Side-chain substitutions in a minibinder against a bacterial endonuclease

This site on a bacterial endonuclease poses a mixed chemical problem. A strand edge offers backbone hydrogen bonds, aromatic and aliphatic side chains beside it invite nonpolar packing, and several lysines and arginines lie close by. A binder has to accommodate all of these within a short stretch of chain. All structures and binding outcomes here are outputs of a model, not measurements.

Target sequence: METEDCKGYIYILTTKDNNVLYIGSTVDLKRRLRQHKNGHTIFTHKYHLSKLVWYQEFASISNARIREKQMKKWNRQWKINIINKLNPHWTDLDL

Starting binder, 77 residues: QGFYDLGINVDRLESDNPDIAVYRVDVELKGEDGLLELPFIMEYDRKAGEFIVIENKEYIEEFLDEAKEAVLEDIKQ

Computed backbone of the complex, before any changes:
């Protein structure tokens, strides 16, 4: 119940060389990032996906998950374009 | 590893050699409330009938046959 009303985040992780992308959503971005960094998620640990290059806050996690599904249908270049717009140097936003 | 929905997207790129088809292949793995996108470059020699370059092969190793099939399907068009 309260989860549907909570704020939500969409975020993109990448590797040091900016090669592999991971798109996810969560209600608690800082906790989720710690989980990725601590190796609690198999694929993000395997590929060393720890650099946060983009995120967006939504008024509800339900809306964030809808947008996440839309973004997953975008080709890779569209995802690169939104990153370049807000974070053109692909620096770790380091929350 | 667990169970994931697998998606494979191919984009034909420009090639300086008409006998070589160049593709970007994105292997998409859906799981753990997220999407993993693994990019590869594959080059297919039409005369030899074989793939001659596969960049980032170590990321795609489990899905290599599916990626090759997707490229070959696109080439038939």
């Amino acid at each position: 119940m309260e989860t549907e009303d909570c704020k939500g985040y969409i975020y993109i992780l990448t590797t040091k060389d900016n090669n592999v992308l991971y798109i996810g959503s969560t209600v608690d971005l800082k906790r989720r990032l710690r989980q990725h960094k601590n190796g609690h998620t198999i694929f993000t640990h395997k590929y060393h996906l720890s650099k946060l290059v983009w995120y967006q806050e939504f008024a509800s996690i339900s809306n964030a998950r809808i947008r996440e599904k839309q973004m997953k249908k975008w080709n890779r270049q569209w995802k690169i374009n939104i990153i370049n717009k807000l974070n053109p140097h692909w620096t770790d936003l380091d929350l | 590893q667990g169970f994931y929905d697998l998606g494979i997207n191919v984009d034909r790129l420009e090639s300086d050699n008409p006998d070589i088809a160049v593709y970007r292949v994105d292997v998409e793995l859906k799981g753990e409330d997220g999407l993993l996108e693994l990019p590869f470059i594959m080059e297919y020699d039409r005369k030899a009938g074989e793939f001659i370059v596969i960049e980032n092969k170590e990321y795609i190793e489990e899905f290599l046959d599916e990626a090759k099939e997707a490229v070959l399907e696109d080439i038939k068009q």

In the starting design, the binder's third strand pairs with the target's strand edge through backbone hydrogen bonds from L35 to target I23 and from E37 to target L21. Each trial modifies the incumbent, the best design so far, and is compared with it. Substitutions always refer to the binder.

Trial 1. L36I with E37K: predicted binding deteriorates versus the incumbent. In the third strand, L36 packs against target Y22, F43 and Y47, while E37 forms salt bridges with target R76 and K79. The variant cannot be placed reliably, so its contacts are unknown. Repulsion between the new lysine and those two cations is plausible, but the substitutions are not separated.

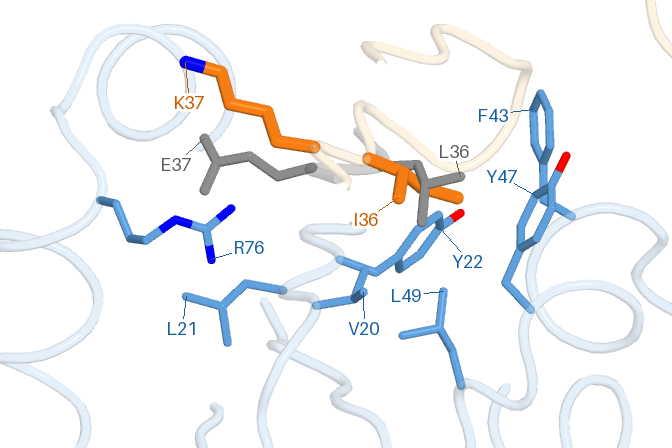
L36I and E37K with target Y22, F43, Y47 and R76, showing old side chains in gray, new ones in orange and target residues in blue. Throughout, dashed lines are the polar contacts of just the one model drawn; the text follows the consensus of the predictions, so the two can differ.

Trial 2. Under Y4S with L36N, binding is predicted to be impaired. Y4, in a binder loop, rests against target F43, which L36 also contacts. No dependable pose emerges. Both replacements are small and polar, so they probably cover this aromatic patch poorly, though either could be responsible.

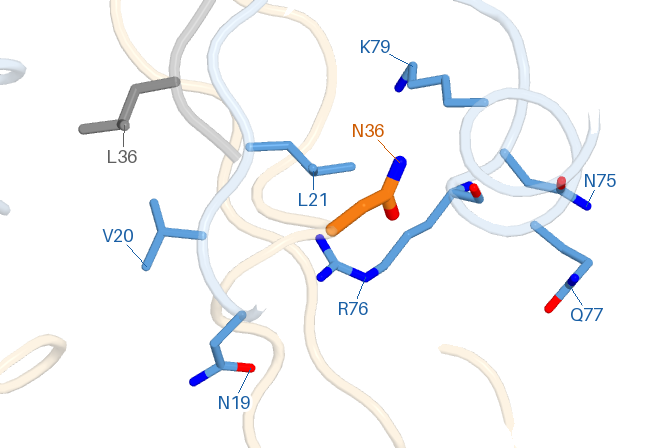
L36N, with the variant laid onto the earlier design's pose, shown with target V20, L21, R76 and K79.

Trial 3. For the Q1D variant, we would expect binding on par with the incumbent's. The binder's N-terminal glutamine only grazes target I42 and F43, so there is presumably little to lose. The variant's pose is too uncertain to locate the aspartate.

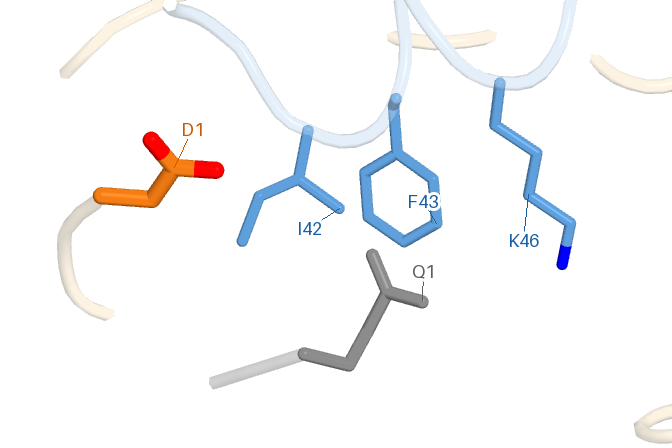
Q1D, with the variant laid onto the earlier design's pose, shown with target I42, F43 and K46.

Trial 4. R24E with L36M leaves predicted affinity about unchanged. R24, in the binder's second strand, has only marginal contact with target R76. Glutamate could suit that cation, and methionine keeps a flexible, nonpolar side chain for the aromatic patch, but the pose is too unreliable to confirm either idea. The incumbent stays.

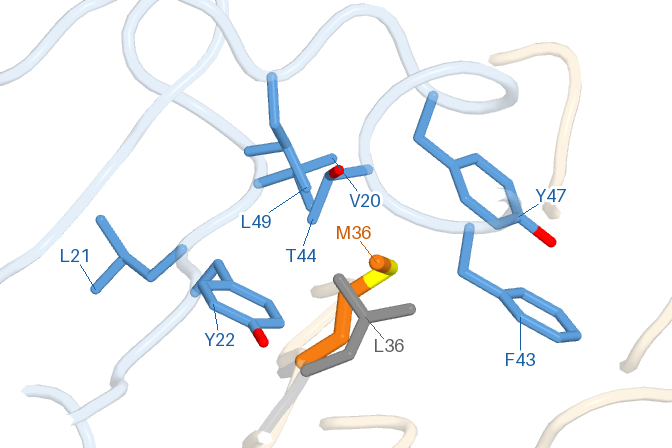
L36M with target V20, Y22, F43 and Y47.

Trial 5. L35F with E62L: modelled binding holds steady. F35 keeps the backbone bond to target I23 and the leucine's packing on target I23 and K72, and extends to target E68, M71 and K79. Meanwhile, binder loop position 62 loses its salt bridge with target K46. A gain and a loss may cancel, or neither may matter much.

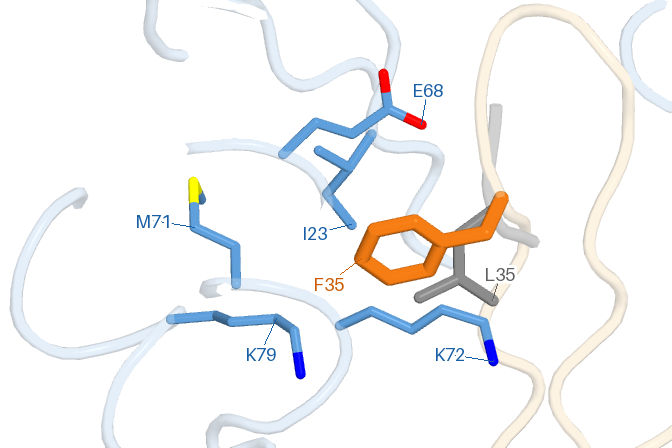
L35F with target I23, E68, M71, K72 and K79.

Trial 6. Binding under E37D with L38Q is predicted to be impaired. In the incumbent, E37 pairs with the charges of target R76 and K79, and L38 lies against target V20 and Y47. The variant shortens the acid and puts a polar amide at a nonpolar contact. Either could be costly, and there is no trustworthy pose to distinguish them.

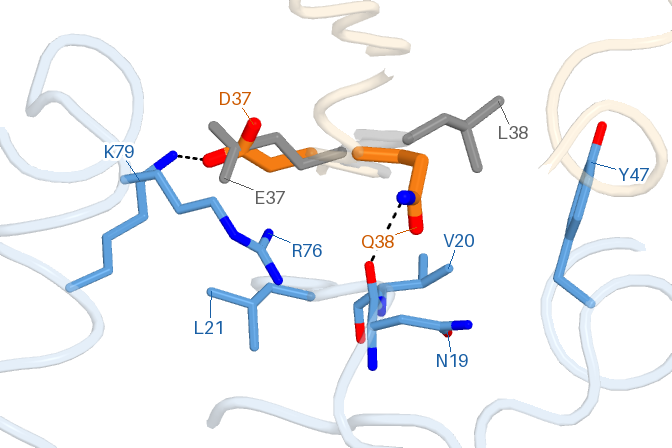
E37D and L38Q with target V20, Y47, R76 and K79.

Trial 7. For E32W, expected binding is comparable to the incumbent's. Neither side chain at this binder loop position makes a persistent target contact, so the large indole apparently goes unused. Elsewhere, binder F3 replaces Y4 and L29 against target F43, with no evident benefit.

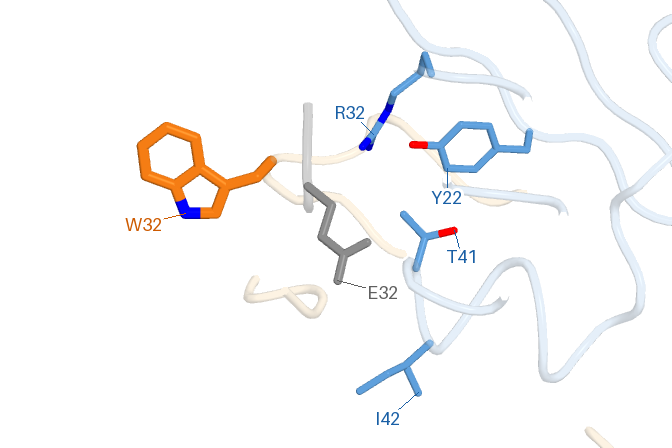
E32W with target Y22, R32, T41 and I42.

Trial 8. G34D raises predicted affinity. The glycine, at the start of the binder's third strand, only brushes target Y22, I23, G24, E68 and K72. Aspartate packs against and hydrogen-bonds to target Y22, and makes backbone-mediated hydrogen bonds with target E68 and K72. The adjoining binder loop also engages: E32 gains a backbone hydrogen bond with target K72, and D33 pairs its backbone with target S25. A short polar side chain appears to anchor this end of the strand, and the variant becomes the incumbent.

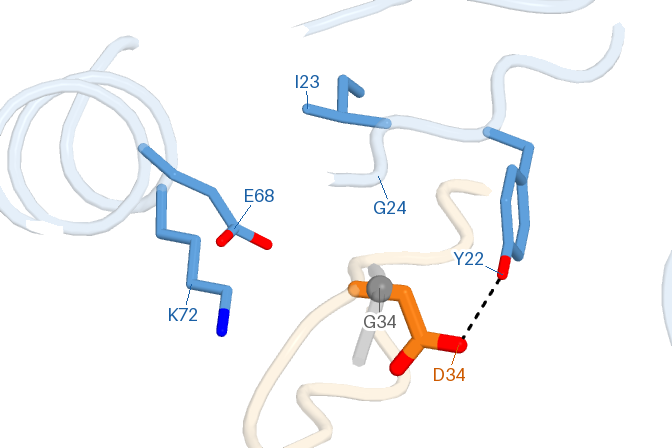
G34D with target Y22, I23, G24, E68 and K72.

Trial 9. E37D: predicted binding holds steady versus the new incumbent. Aspartate keeps the backbone bond to target L21 and both salt bridges with target R76 and K79, so the extra length of glutamate seems dispensable. This points toward L38Q as the liability in trial 6, although that trial lacks G34D. The substitution is not kept.

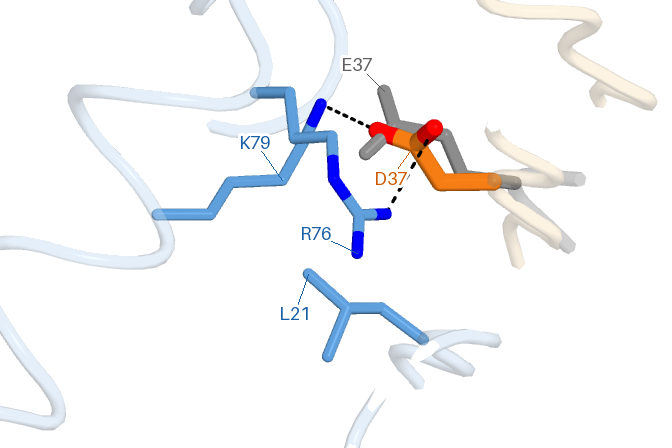
E37D with target L21, R76 and K79.

Trial 10. Under L36F, modelled binding is impaired. Phenylalanine still packs on target Y22 and F43 but exchanges target Y47 for L49. Binder P39 also loses target V20, and the hydrogen bonds from binder N56 and Y59 to target N19 and D17 disappear. The rigid ring may be too bulky here, disturbing the neighbouring contacts.

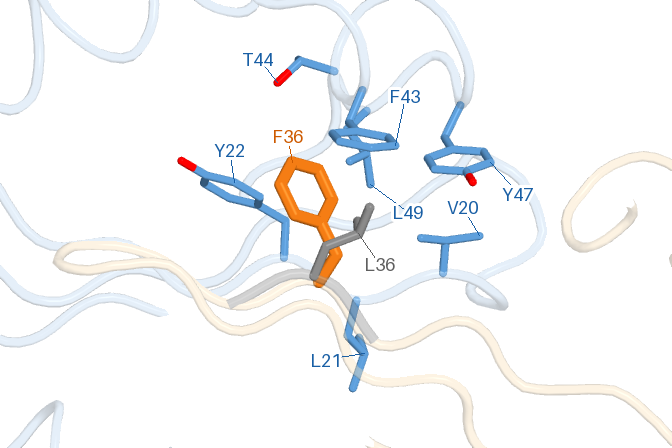
L36F with target Y22, F43, Y47 and L49.

Trial 11. For E37S with D74E, we would expect binding stronger than the incumbent's. Serine keeps the backbone bond to target L21 and replaces the two salt bridges with a hydrogen bond to target R76. Binder L35 now packs on target K79 and L36 on target V20, perhaps because the smaller residue lets the strand settle. Position 74, in the binder's second helix, has no lasting target contact before or after. Serine is thus the likelier cause, but it is not tested alone, and both substitutions are carried forward.

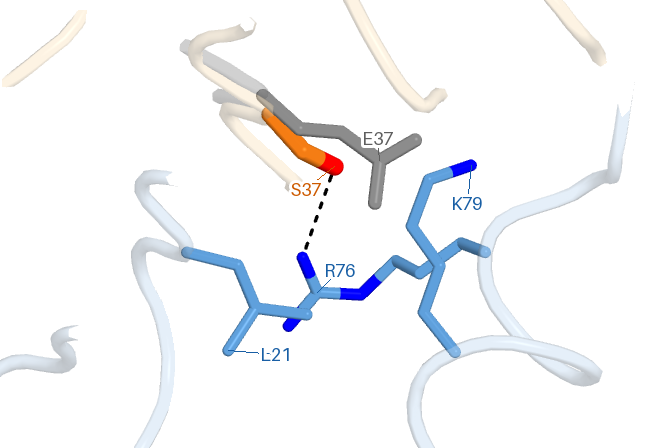
E37S with target L21, R76 and K79.

Trial 12. F63W keeps predicted affinity essentially unchanged. This binder loop residue goes from skimming target Y47 to hydrogen-bonding with it, while binder Y4 and L29 give way to F3 on target F43. Binder D33 gains a salt bridge with target R65 but also approaches the like charge of target E68. These exchanges may offset one another, and the incumbent stands.

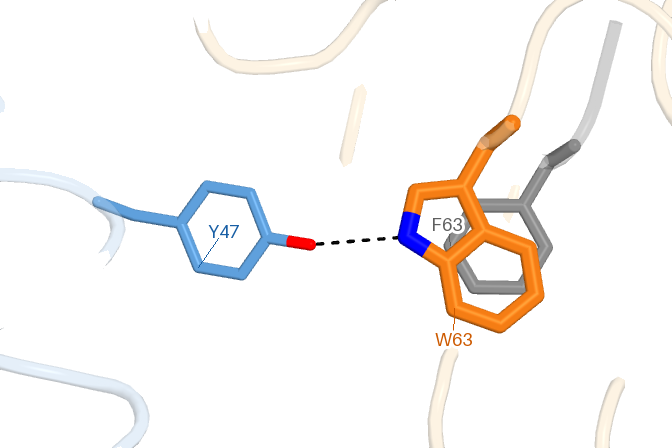
F63W with target Y47.

Trial 13. K30R: computed binding stays level with the incumbent's. K30, in the binder's second strand, makes only slight contact with target K72, and arginine makes none consistently. Exchanging one cation for another at the rim of the interface seems to matter little.

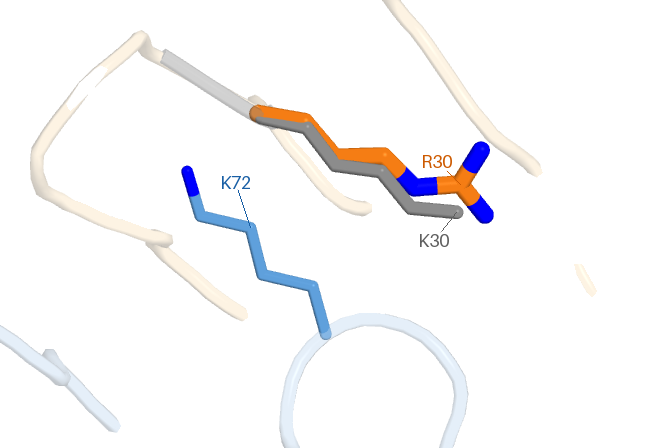
K30R with target K72.

Trial 14. Binding under K30V with L35V is predicted to be impaired. V30 gains packing on target K72. V35 keeps its backbone bond to target I23 and its contact with target K72, but no longer packs on target I23 or K79. The shorter reach at position 35 is the more plausible cause, though the pair is not separated.

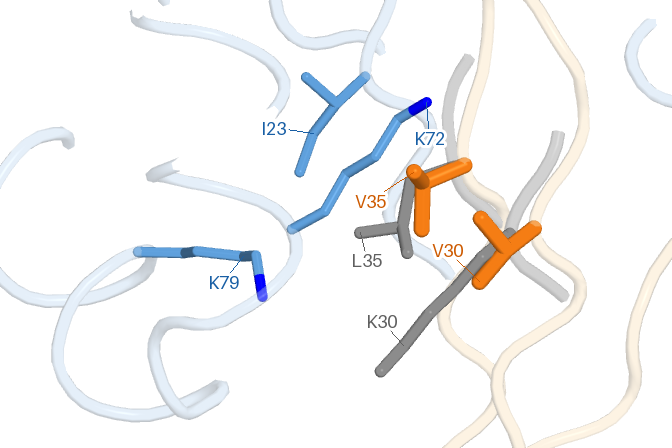
L35V and K30V with target I23, K72 and K79.

Trial 15. For L36V, we would expect binding similar to the incumbent's. Valine keeps target F43 and Y47 while giving up target V20 and Y22. Set beside L36F, this suggests that the position tolerates a smaller aliphatic group better than a larger ring, and that contact with target Y47 may matter. Leucine stays.

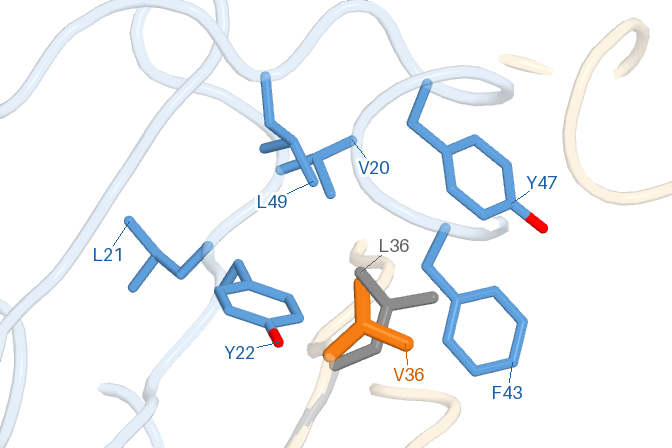
L36V with target V20, Y22, F43 and Y47.

Trial 16. K30D leaves modelled affinity about the same. Aspartate turns a glancing contact with target K72 into a salt bridge, while binder L35 loses its packing on target K79. An ion pair at the rim may barely repay the cost of shedding water. The substitution is not adopted.

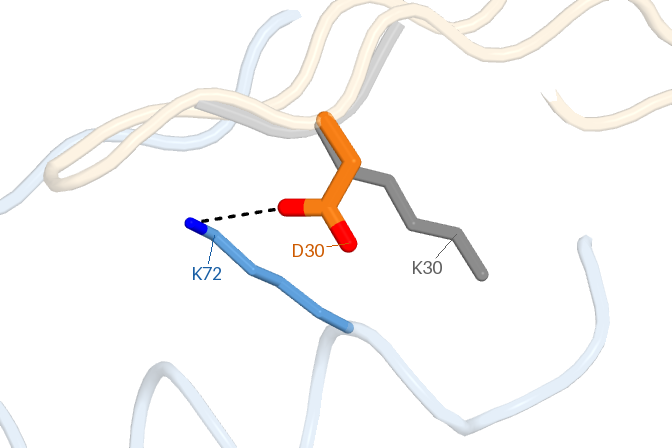
K30D with target K72.

Trial 17. F40A with E50K: predicted binding improves greatly over the incumbent. Neither position, in the binder's third and fourth strands respectively, contacts the target steadily before or after. Binder D33 gains the salt bridge with target R65 and binder N56 loses packing on target N19, but both shifts also occur in trials 13 to 16 without improvement. The contacts therefore do not explain the result. An effect on the binder's own fold is conceivable, and neither substitution can be credited alone. Both are kept.

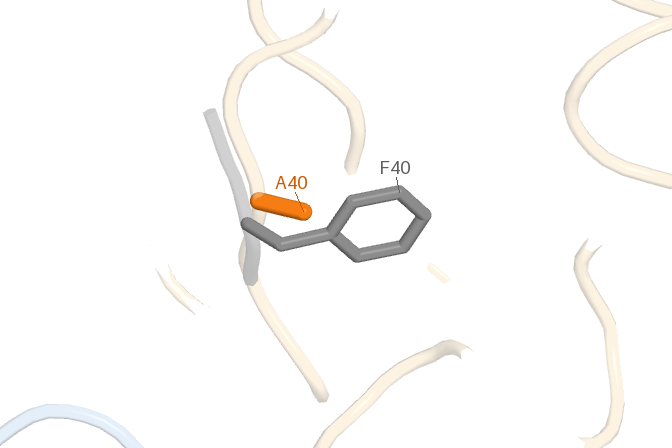
F40A, with no target residue close enough to be drawn.

The trial 17 variant is the best design overall. It carries G34D, E37S, F40A, E50K and D74E, has a confidently modelled interface, and is predicted to bind far better than the starting design.

Final binder: QGFYDLGINVDRLESDNPDIAVYRVDVELKGEDDLLSLPAIMEYDRKAGKFIVIENKEYIEEFLDEAKEAVLEEIKQ

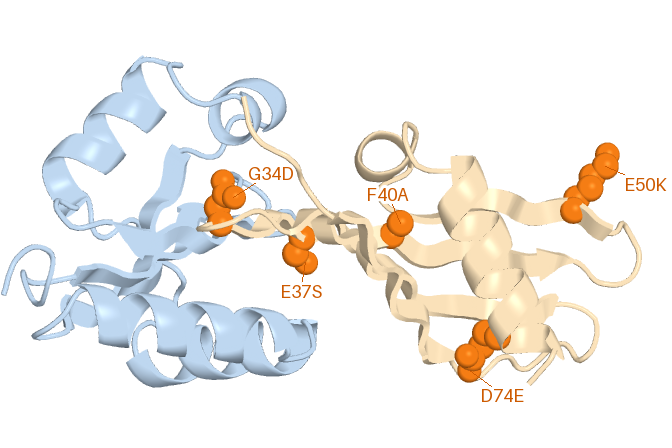
The whole final complex, with the target in pale blue, the binder in pale orange and side chains that differ from the start as orange spheres.

The predictions favor a binder whose residues 33 to 39 run along the target's strand edge, pairing backbones with target S25, I23 and L21. At binder position 34 they favor aspartate over glycine, bonded to target Y22. Position 35 appears to need a nonpolar side chain long enough to pack on target I23, and position 36 a moderate aliphatic one against target F43 and Y47. Position 37 accepts either acid, and serine bonded to target R76 belongs to the best designs, so salt bridges there seem optional. Position 38 is probably best left nonpolar against target V20 and Y47.

The predictions disfavor phenylalanine at position 36 and, on the weaker evidence of paired substitutions, valine at 35, asparagine at 36, lysine at 37 and glutamine at 38. Added charges or larger rings at peripheral positions 1, 30, 32 and 63 bring no clear predicted gain. Beyond the interface, the predictions strongly favor A40 and K50 together, for reasons the contacts do not reveal.